# Reading a Minibinder Interface: SsgA Family Regulator from *Streptomyces nigra*

The target is an SsgA family sporulation/cell division regulator from *Streptomyces nigra*.

Target sequence: MAEQPFRTQAQGSWPDRQSKLALRIQQVVGRSCLIPISVEFLFDPAAPITVSVTFRPNLAPPSTWHIARELLYRGLFESSGTGDVRVWPSSTSASGVVHLLLNRDEGSALFQMGGGSLRRWLEDTYEWVGSDEELATVDWDAVVEQLLNGA

Starting minibinder, the first incumbent: SPPMDLRRFLSAMTPPQKLRFLKQLIKALEKELEEEEGKGDDEKAEEVRKAIRDVEKMYDDVEEEKNA

Here is the predicted structure of the unmutated complex.
Amino acid sequence: MAEQPFRTQAQGSWPDRQSKLALRIQQVVGRSCLIPISVEFLFDPAAPITVSVTFRPNLAPPSTWHIARELLYRGLFESSGTGDVRVWPSSTSASGVVHLLLNRDEGSALFQMGGGSLRRWLEDTYEWVGSDEELATVDWDAVVEQLLNGA
Amino acid sequence: SPPMDLRRFLSAMTPPQKLRFLKQLIKALEKELEEEEGKGDDEKAEEVRKAIRDVEKMYDDVEEEKNA
Repeated sequence: MAEQPFRTQAQGSWPDRQSKLALRIQQVVGRSCLIPISVEFLFDPAAPITVSVTFRPNLAPPSTWHIARELLYRGLFESSGTGDVRVWPSSTSASGVVHLLLNRDEGSALFQMGGGSLRRWLEDTYEWVGSDEELATVDWDAVVEQLLNGA
Repeated sequence: SPPMDLRRFLSAMTPPQKLRFLKQLIKALEKELEEEEGKGDDEKAEEVRKAIRDVEKMYDDVEEEKNA
């Protein structure tokens, strides 16, 4: 029997070659207001360094952030951040809550989420493309063309 | 300066990830530069040289942040 990684079997059309996690999380607004929102995490093994995170608030357009997979994963266990994106576990670690802070020039957004499903999902993505394989799958010709043609 | 999509893509990475990615990007751009120079396409070669300088500056900025 030919050995196949459990995730390399064709799944059909192009969108089926990705992994998605949908969660309901809370946005922290002000001192004591939590607003539920939906978020979707998308992992594409062709671009394994980052996870696409789409926020779908009830009263605003959705927005998508590209966040380092390693930043998200480390943030489940210890403070992790690079300025625009910071992730850290709650100081009350028994709760399993993880914080996500997104910064832009026009303001910041703070979220709280349960970390269990995200941890499991991220660990599945590391089984698919390990951390030592992240740059090996990059199409550098495509990256260069995108950079040089900039539109 | 680099396109907004590249800056946004990198802004979510850890500093070590940024440095590894930018180093590989510089290598890929250097390969492209050699190809354009070999073709004699001076206009494209200069475009690639500018991109290399922009990415090198990003690399240096990340190194300064990491060491701060």

Nothing here has been made or tested in a laboratory: the structures and the binding outcomes alike are computed predictions.

## 1. K18L, F21N, A28E

This candidate carries three substitutions on helix 2, K18L, F21N and A28E, and is predicted to bind far worse than the incumbent. In the incumbent, F21 and A28 both pack on target W140, while K18 has no steady contact. The model finds no trustworthy placement for the candidate, so no new contacts can be read. Polar N21 and charged E28 probably suit the aromatic W140 poorly. The incumbent stays.

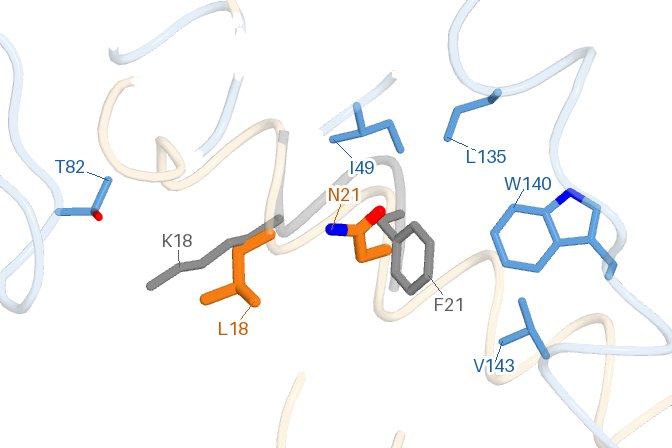
Close-up of F21N and K18L laid onto the earlier pose, near target L135, W140 and V143; old side chains are gray, new ones orange and target residues blue. Throughout, dashed lines are the polar contacts of just the one model drawn; the discussion ignores those that don't recur across predictions.

## 2. A12T, L25D, E47L

Here A12T falls on helix 1, L25D on helix 2 and E47L on helix 3. The candidate comes out far behind in the prediction. Before the change, A12 shares a backbone-to-backbone H-bond with target A68, L25 packs on target W140 and L147, and E47 only grazes target L148. Afterwards the placement is too uncertain to interpret. A likely contributor is D25, which puts a charge where a greasy side chain met nonpolar neighbors. The incumbent is unchanged.

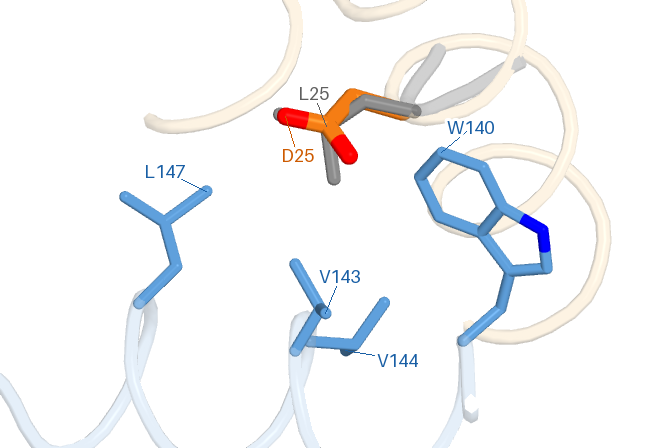
Close-up of L25D laid onto the earlier pose, with target W140, V143, V144 and L147.

## 3. P15I, E32Q, A51S

The substitutions are P15I and E32Q on helix 2 and A51S on helix 3. Together they are predicted to be harmless, leaving binding about the same. Residue 15 has no steady target contact before or after. Q32 packs on target V144 just as E32 does, which suggests that the charge matters little there. S51 keeps a light touch on target L148 but loses the one on L147. Binder D5, L6 and F9 newly pack on target F6, without a visible benefit. With no gain, the incumbent remains.

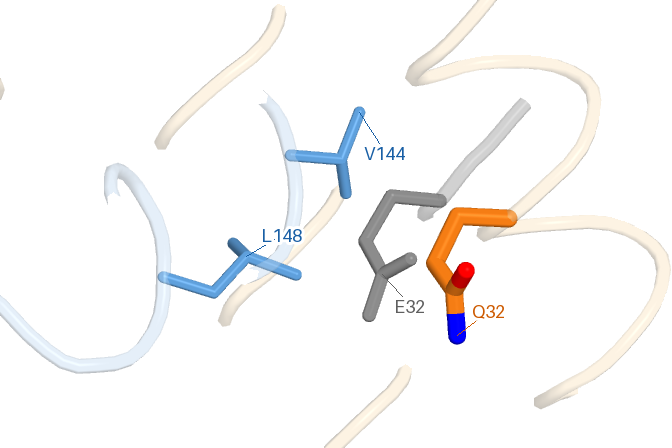
Close-up of E32Q beside target V144 and L148.

## 4. T14Y, Q17M, L25I

T14Y changes the loop before helix 2, while Q17M and L25I lie on that helix. This is a far poorer predicted binder. The incumbent's T14 packs on target L71, Q17 on target E70, and L25 on target W140 and L147. No reliable pose emerges for the candidate, so its contacts cannot say which change does the damage. The much larger Y14 may be hard to fit in the space T14 fills. The incumbent holds its place.

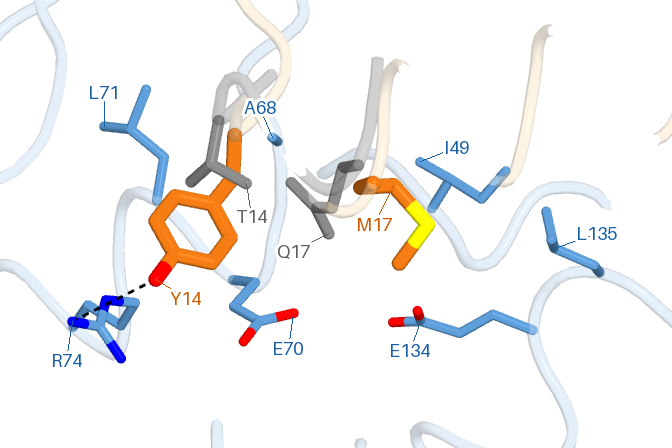
Close-up of T14Y and Q17M near target E70, L71 and R74.

## 5. M13T, E47M, V48W

With M13T in the loop and E47M and V48W on helix 3, the candidate is predicted to bind worse, though not drastically so. M13 packs on target I49; the smaller, more polar T13 only brushes I49 and A68, a plausible weakness. W48 keeps target L148 and adds V144, and M47 touches L148 as lightly as E47 did. The backbones of M4 and L6 gain H-bonds to target Q146, and F21 reaches V143. Against that, L25 loses L147 and E32 loses V144. The incumbent is kept.

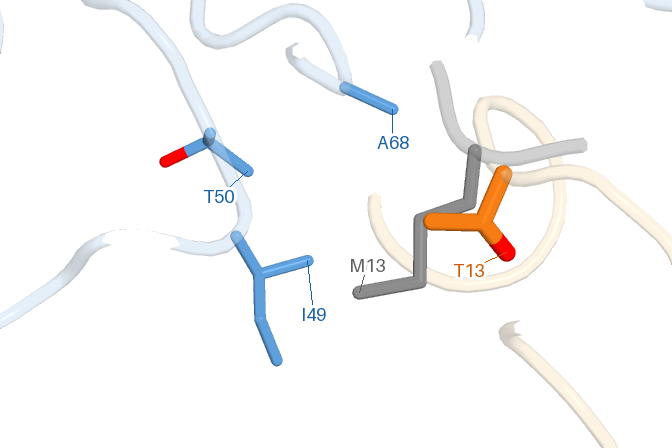
Close-up of M13T with target I49, T50 and A68.

## 6. Q17L, F21Y, Q24E, K66Y

Q17L, F21Y and Q24E sit on helix 2, and K66Y on helix 3. The candidate is predicted to bind far better and becomes the incumbent, carrying all four substitutions forward. Y21 keeps F21's packing on target W140 and adds I49 and L135. By contrast, L17 only skims I49, A68 and E70, E24 keeps W140 but loses L135, and residue 66 has no steady contact either way. Elsewhere, S11 gains a backbone-to-backbone H-bond with target D84, A12 packs on V85, and T14 H-bonds to E70. Y21's broader aromatic packing may help, but the substitutions cannot be separated.

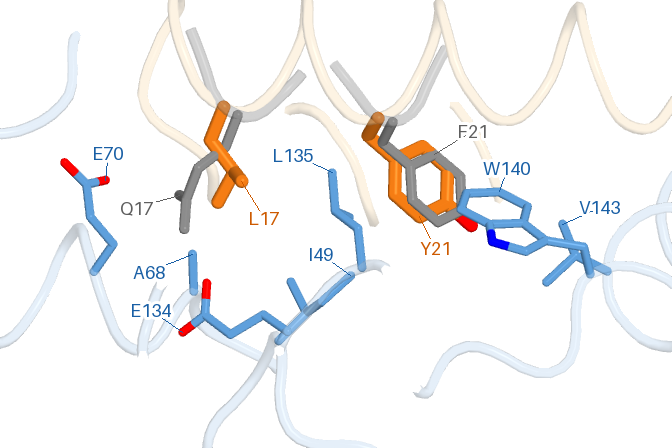
Close-up of F21Y and Q17L around target I49, E70, L135 and W140.

## 7. F9M, Y21P, L25Q

F9M is on helix 1; Y21P and L25Q are on helix 2. The prediction puts this candidate far behind. F9 barely meets target T50, whereas Y21 packs on I49, L135 and W140, and L25 on W140. The model offers no dependable pose for the replacements. Proline tends to disrupt a helix when placed within it, so P21 is a reasonable suspect. The incumbent survives.

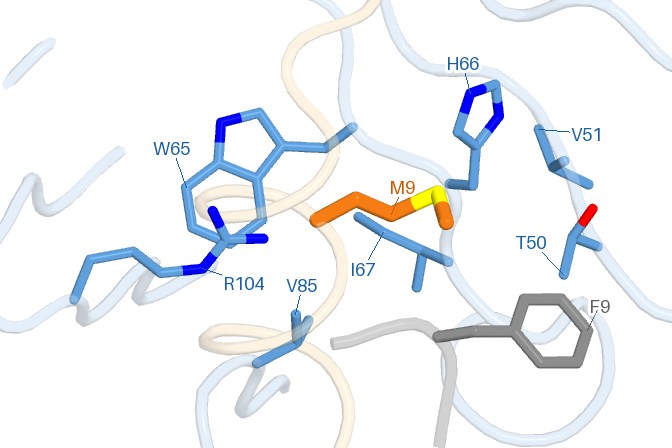
Close-up of F9M laid onto the earlier pose, near target T50, W65 and V85.

## 8. R8W, A12W, V48Y

R8W and A12W alter helix 1, and V48Y alters helix 3. Together they are predicted to be very harmful. R8 packs on target R104 despite the like charge nearby; W8 packs on M1 and D84 instead. W12 packs on A68 and V85, and Y48 keeps L148. S11, however, loses its H-bonds and packing with target D84, perhaps because the two bulky tryptophans disturb that stretch of helix. The incumbent is retained.

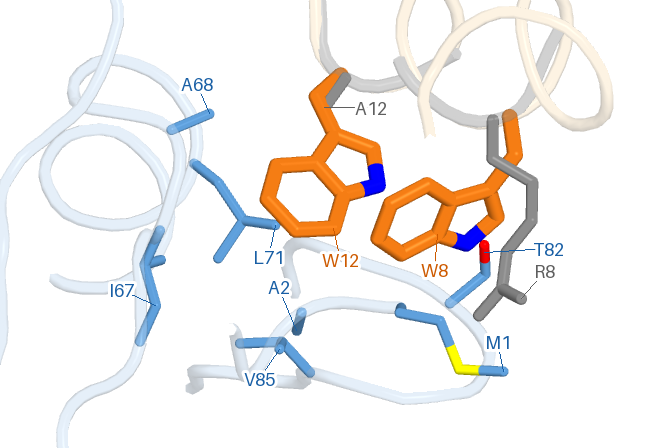
Close-up of R8W and A12W, with the old binder laid onto the new pose, near target M1, A68 and V85.

## 9. L17I, R20L, E24D

All three substitutions, L17I, R20L and E24D, lie on helix 2, and the candidate is a far poorer predicted binder. I17 packs on target E70, which L17 only grazed, and D24 still packs on W140. R20 had packed on target L135, but the shorter L20 scarcely reaches it, a possible weakness. Farther off, R8 loses its packing on R104 and S11 its H-bonds with D84. Gains by A12 on I67 and M13 on I49 do not compensate. The incumbent stands.

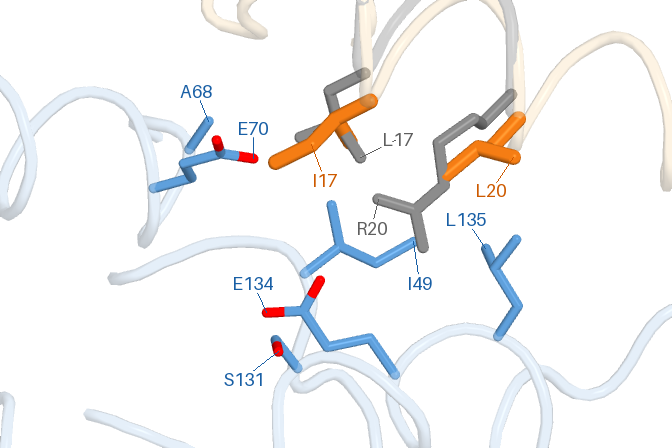
Close-up of L17I and R20L near target I49, E70 and L135.

## 10. R8I, E24M, A51S

R8I on helix 1, E24M on helix 2 and A51S on helix 3 leave the candidate far behind in the prediction. M24 packs on target W140 as E24 does, and S51 retains only a faint touch on L148. The clearer local change is at residue 8: I8 has no steady contact, whereas R8 packs on target R104. S11 also loses D84. The shorter I8 may simply not reach, though the contacts do not fully explain so large a drop. The incumbent is unaltered.

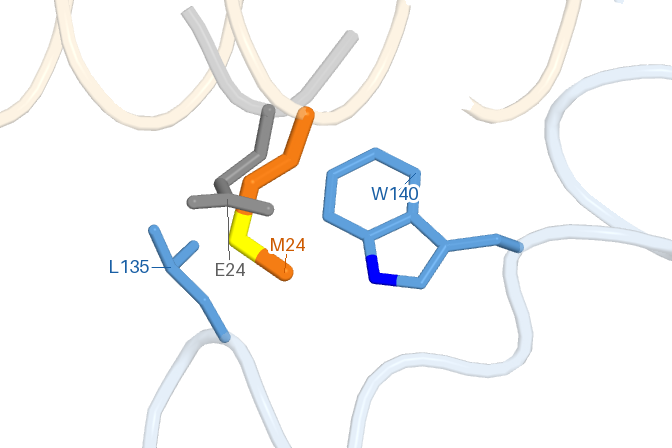
Close-up of E24M with target L135 and W140.

## 11. L17V, Y21F, E24L, E47Y

L17V, Y21F and E24L fall on helix 2, E47Y on helix 3. The candidate is predicted to bind far worse, even though some contacts look richer: L24 packs on target L135 and W140, and the side chain of Y47 H-bonds to the backbone of L148. F21 keeps L135 and W140 but loses I49, and V17 has no steady contact. The whole pose shifts, and both R8's packing on R104 and S11's H-bonds with D84 disappear. The new contacts may come at the expense of those. The incumbent continues.

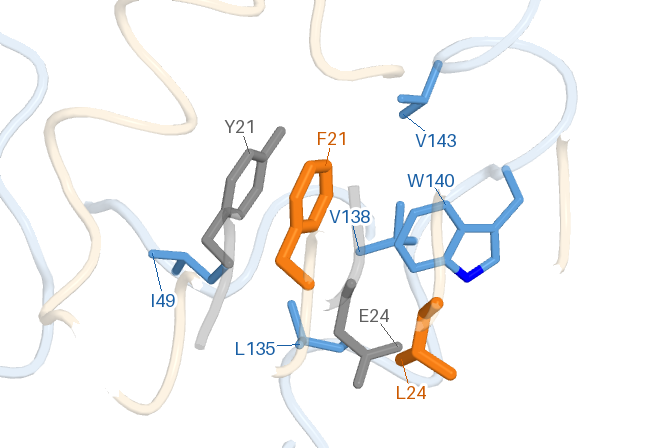
Close-up of Y21F and E24L near target I49, L135 and W140.

## 12. S1I, R8Y, Y21T, V48M

The substitutions are S1I in the leading loop, R8Y on helix 1, Y21T on helix 2 and V48M on helix 3. Predicted binding is far worse. Y8 does well locally, packing on target W65, H66 and R104, and its side chain H-bonds to the backbone of H66. T21, though, barely touches L135 and W140 and loses I49, probably because it is small and lacks an aromatic ring. M48 keeps L148, and residue 1 makes no steady contact. S11 loses its H-bonds with D84, and A12 its packing on V85. The incumbent persists.

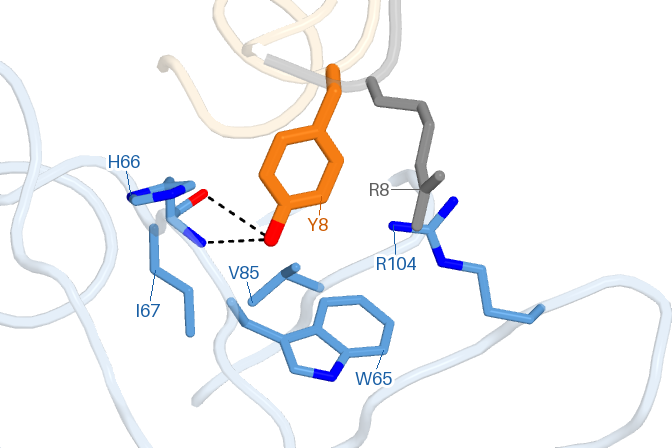
Close-up of R8Y with target W65, H66 and R104.

## 13. F9L, P16E, L25A

F9L on helix 1 joins P16E and L25A on helix 2, and this candidate is predicted to bind better. It becomes the incumbent with all three substitutions. P16 had no steady contact; E16 forms a salt bridge with target R74, a pairing of opposite charges that may help. A25 barely touches W140 and L147, less than L25's packing on W140, while L9 brushes T50 just as F9 did. P3 now packs on target Q146, and V55 on L147.

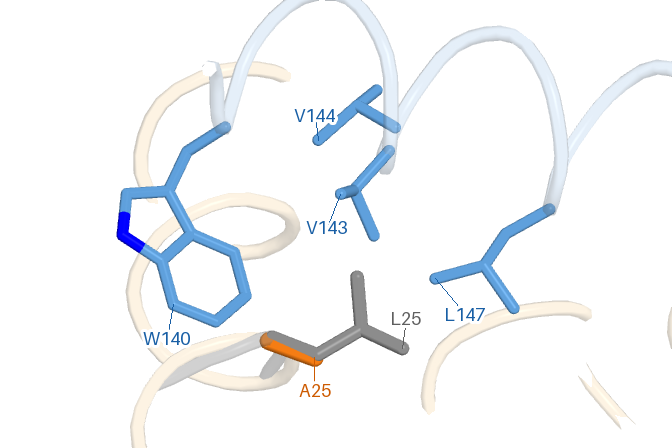
Close-up of L25A with target W140, V144 and L147.

## 14. L6F, P15L, E24W

L6F changes helix 1, while P15L and E24W change helix 2. The candidate comes out ahead in the prediction and is the new incumbent, with all three substitutions retained. F6 keeps target L147 and adds V143. L15 packs on T82, which P15 only grazed. W24 holds W140 and extends to L135 and A136, and Y21 also packs on L135. Larger nonpolar surfaces at these positions plausibly help, but their shares are unknown.

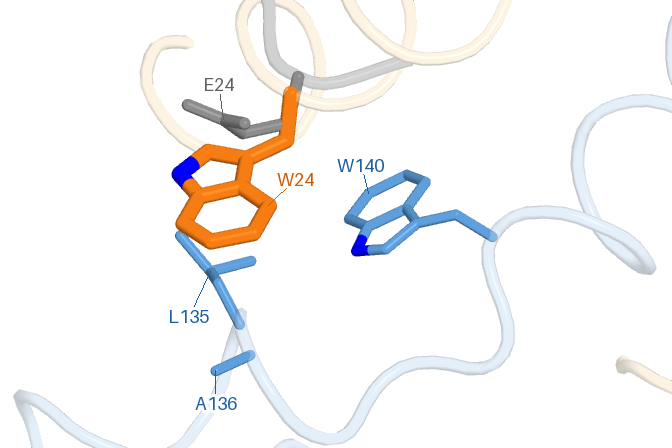
Close-up of E24W with target L135, A136 and W140.

## 15. F6L, Y21R, K44I

F6L reverses a helix 1 change, Y21R alters helix 2, and K44I alters helix 3. The result is a far poorer predicted binder. The incumbent's F6 packs on target V143 and L147, Y21 on I49, L135 and W140, and K44 merely grazes L148. No convincing pose replaces these. Charged R21 seems ill-suited to a largely nonpolar setting. The incumbent remains in place.

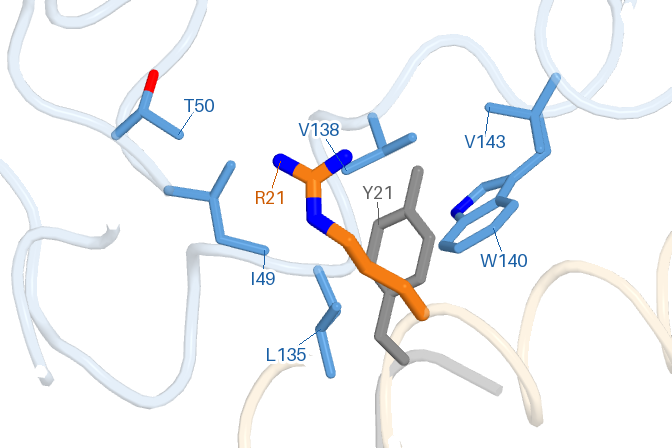
Close-up of Y21R laid onto the earlier pose, near target I49, L135 and W140.

## 16. R7L, R20F, A25M, K44I

R7L is on helix 1, R20F and A25M on helix 2, and K44I on helix 3. As a set they are predicted to be severely harmful. R20 packs on target L135, A25 and K44 make only light contact with W140 and L148 respectively, and R7 has no steady contact. The candidate's pose is unresolved, so the contacts leave the cause open. The incumbent is preserved.

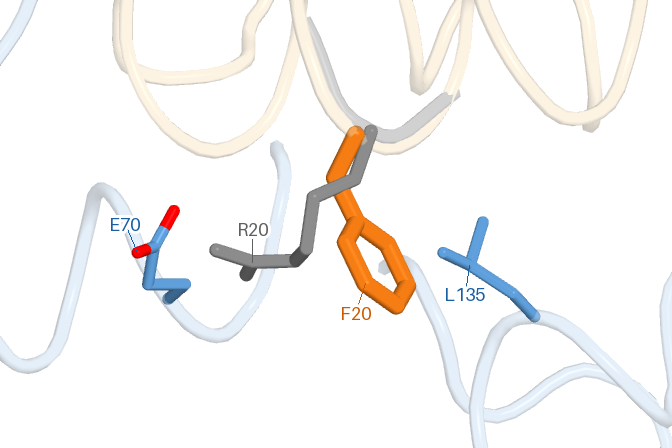
Close-up of R20F laid onto the earlier pose, near target E70 and L135.

## 17. R7W, L9E, M13Q

R7W and L9E fall on helix 1, and M13Q in the loop after it. This candidate is predicted to bind far worse. W7 finds no steady contact, and E9 only brushes target I49 and T50. M13 packs on A68, but Q13 merely skims A68 and I49, perhaps because its polar end suits them less. S11 loses its backbone H-bond with D84, and A12 its packing on V85. The incumbent stays put.

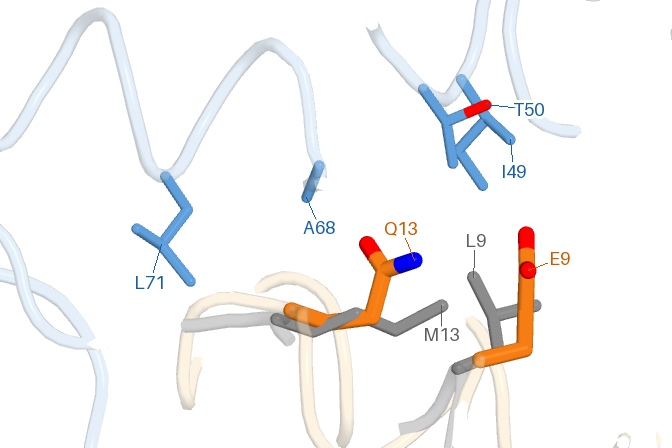
Close-up of M13Q and L9E near target I49, T50 and A68.

## 18. R7Y, L17E, W24Q, E32F

R7Y is on helix 1; L17E, W24Q and E32F are on helix 2. The candidate falls far behind in the prediction. Q24 keeps target W140 but loses L135 and A136, as might be expected of a smaller, polar side chain. E17 packs on E70 yet brings a like charge close to E134. F32 keeps V144 and adds L148, and Y7 has no steady contact. R8 loses R104, and S11 its H-bonds with D84. The incumbent is not replaced.

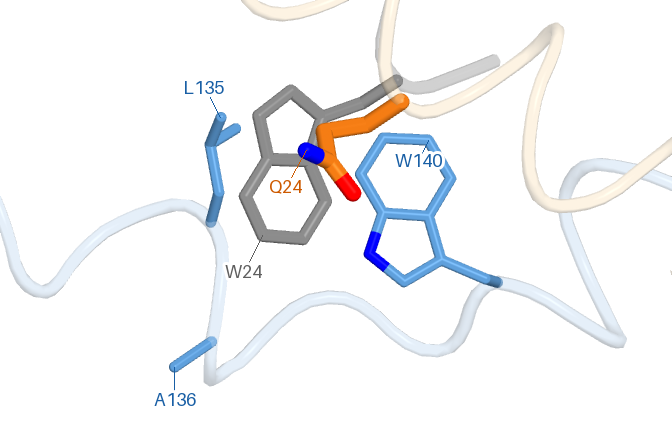
Close-up of W24Q with target L135, A136 and W140.

## The final design

The overall best is the candidate from trial 14, predicted to bind far better than the starting design.

Final sequence: SPPMDFRRLLSAMTLELKLRYLKWAIKALEKELEEEEGKGDDEKAEEVRKAIRDVEKMYDDVEEEYNA

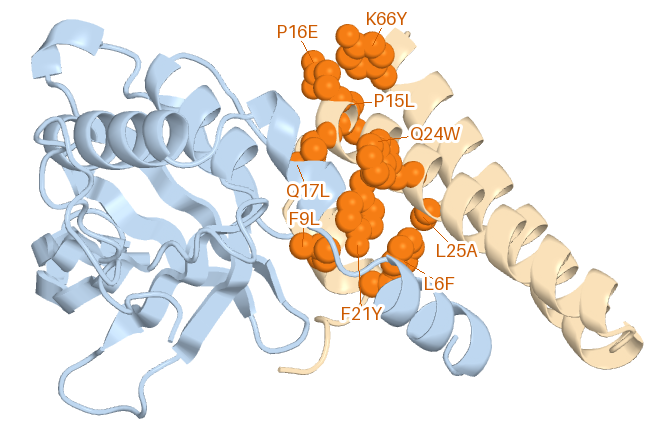
The whole final complex, with the target pale blue, the binder pale orange and the side chains that differ from the start shown as orange spheres.

## What this target wants from a binder

Every candidate combines several substitutions, so these lessons are what the predictions favor, not isolated effects.

The center of the interface is helix 2 against target L135 and W140. The predictions favor an aromatic Y21, which also reaches I49; N, P, F, T and R there all appear in losing candidates. W24 makes the broadest contact at its position, and R20 packs on L135 where L and F fare badly in company. At residue 25, small A25 is accepted, while D, I, Q and M all accompany losses.

On helix 1, the predictions favor F6 against V143 and L147. They also favor keeping R8, despite its like-charged neighbor R104: W, I and Y all appear in losing sets, even when Y8 gains contacts. S11 and A12 share backbone H-bonds with target D84 and A68, so bulk at residue 12 looks risky. The S11 bond to D84 is often missing from losing candidates.

Around the loop, a nonpolar M13 looks preferable to T or Q, T14 to the larger Y, L15 suits T82, and an acidic E16 can pair with R74. Helix 3 is more peripheral: V48 packs on L148, but larger replacements that keep this contact still sit in losing candidates. Above all, the predictions advise against polar or charged side chains facing W140 without good reason, and against gaining a local contact at the cost of the helix 1 anchors.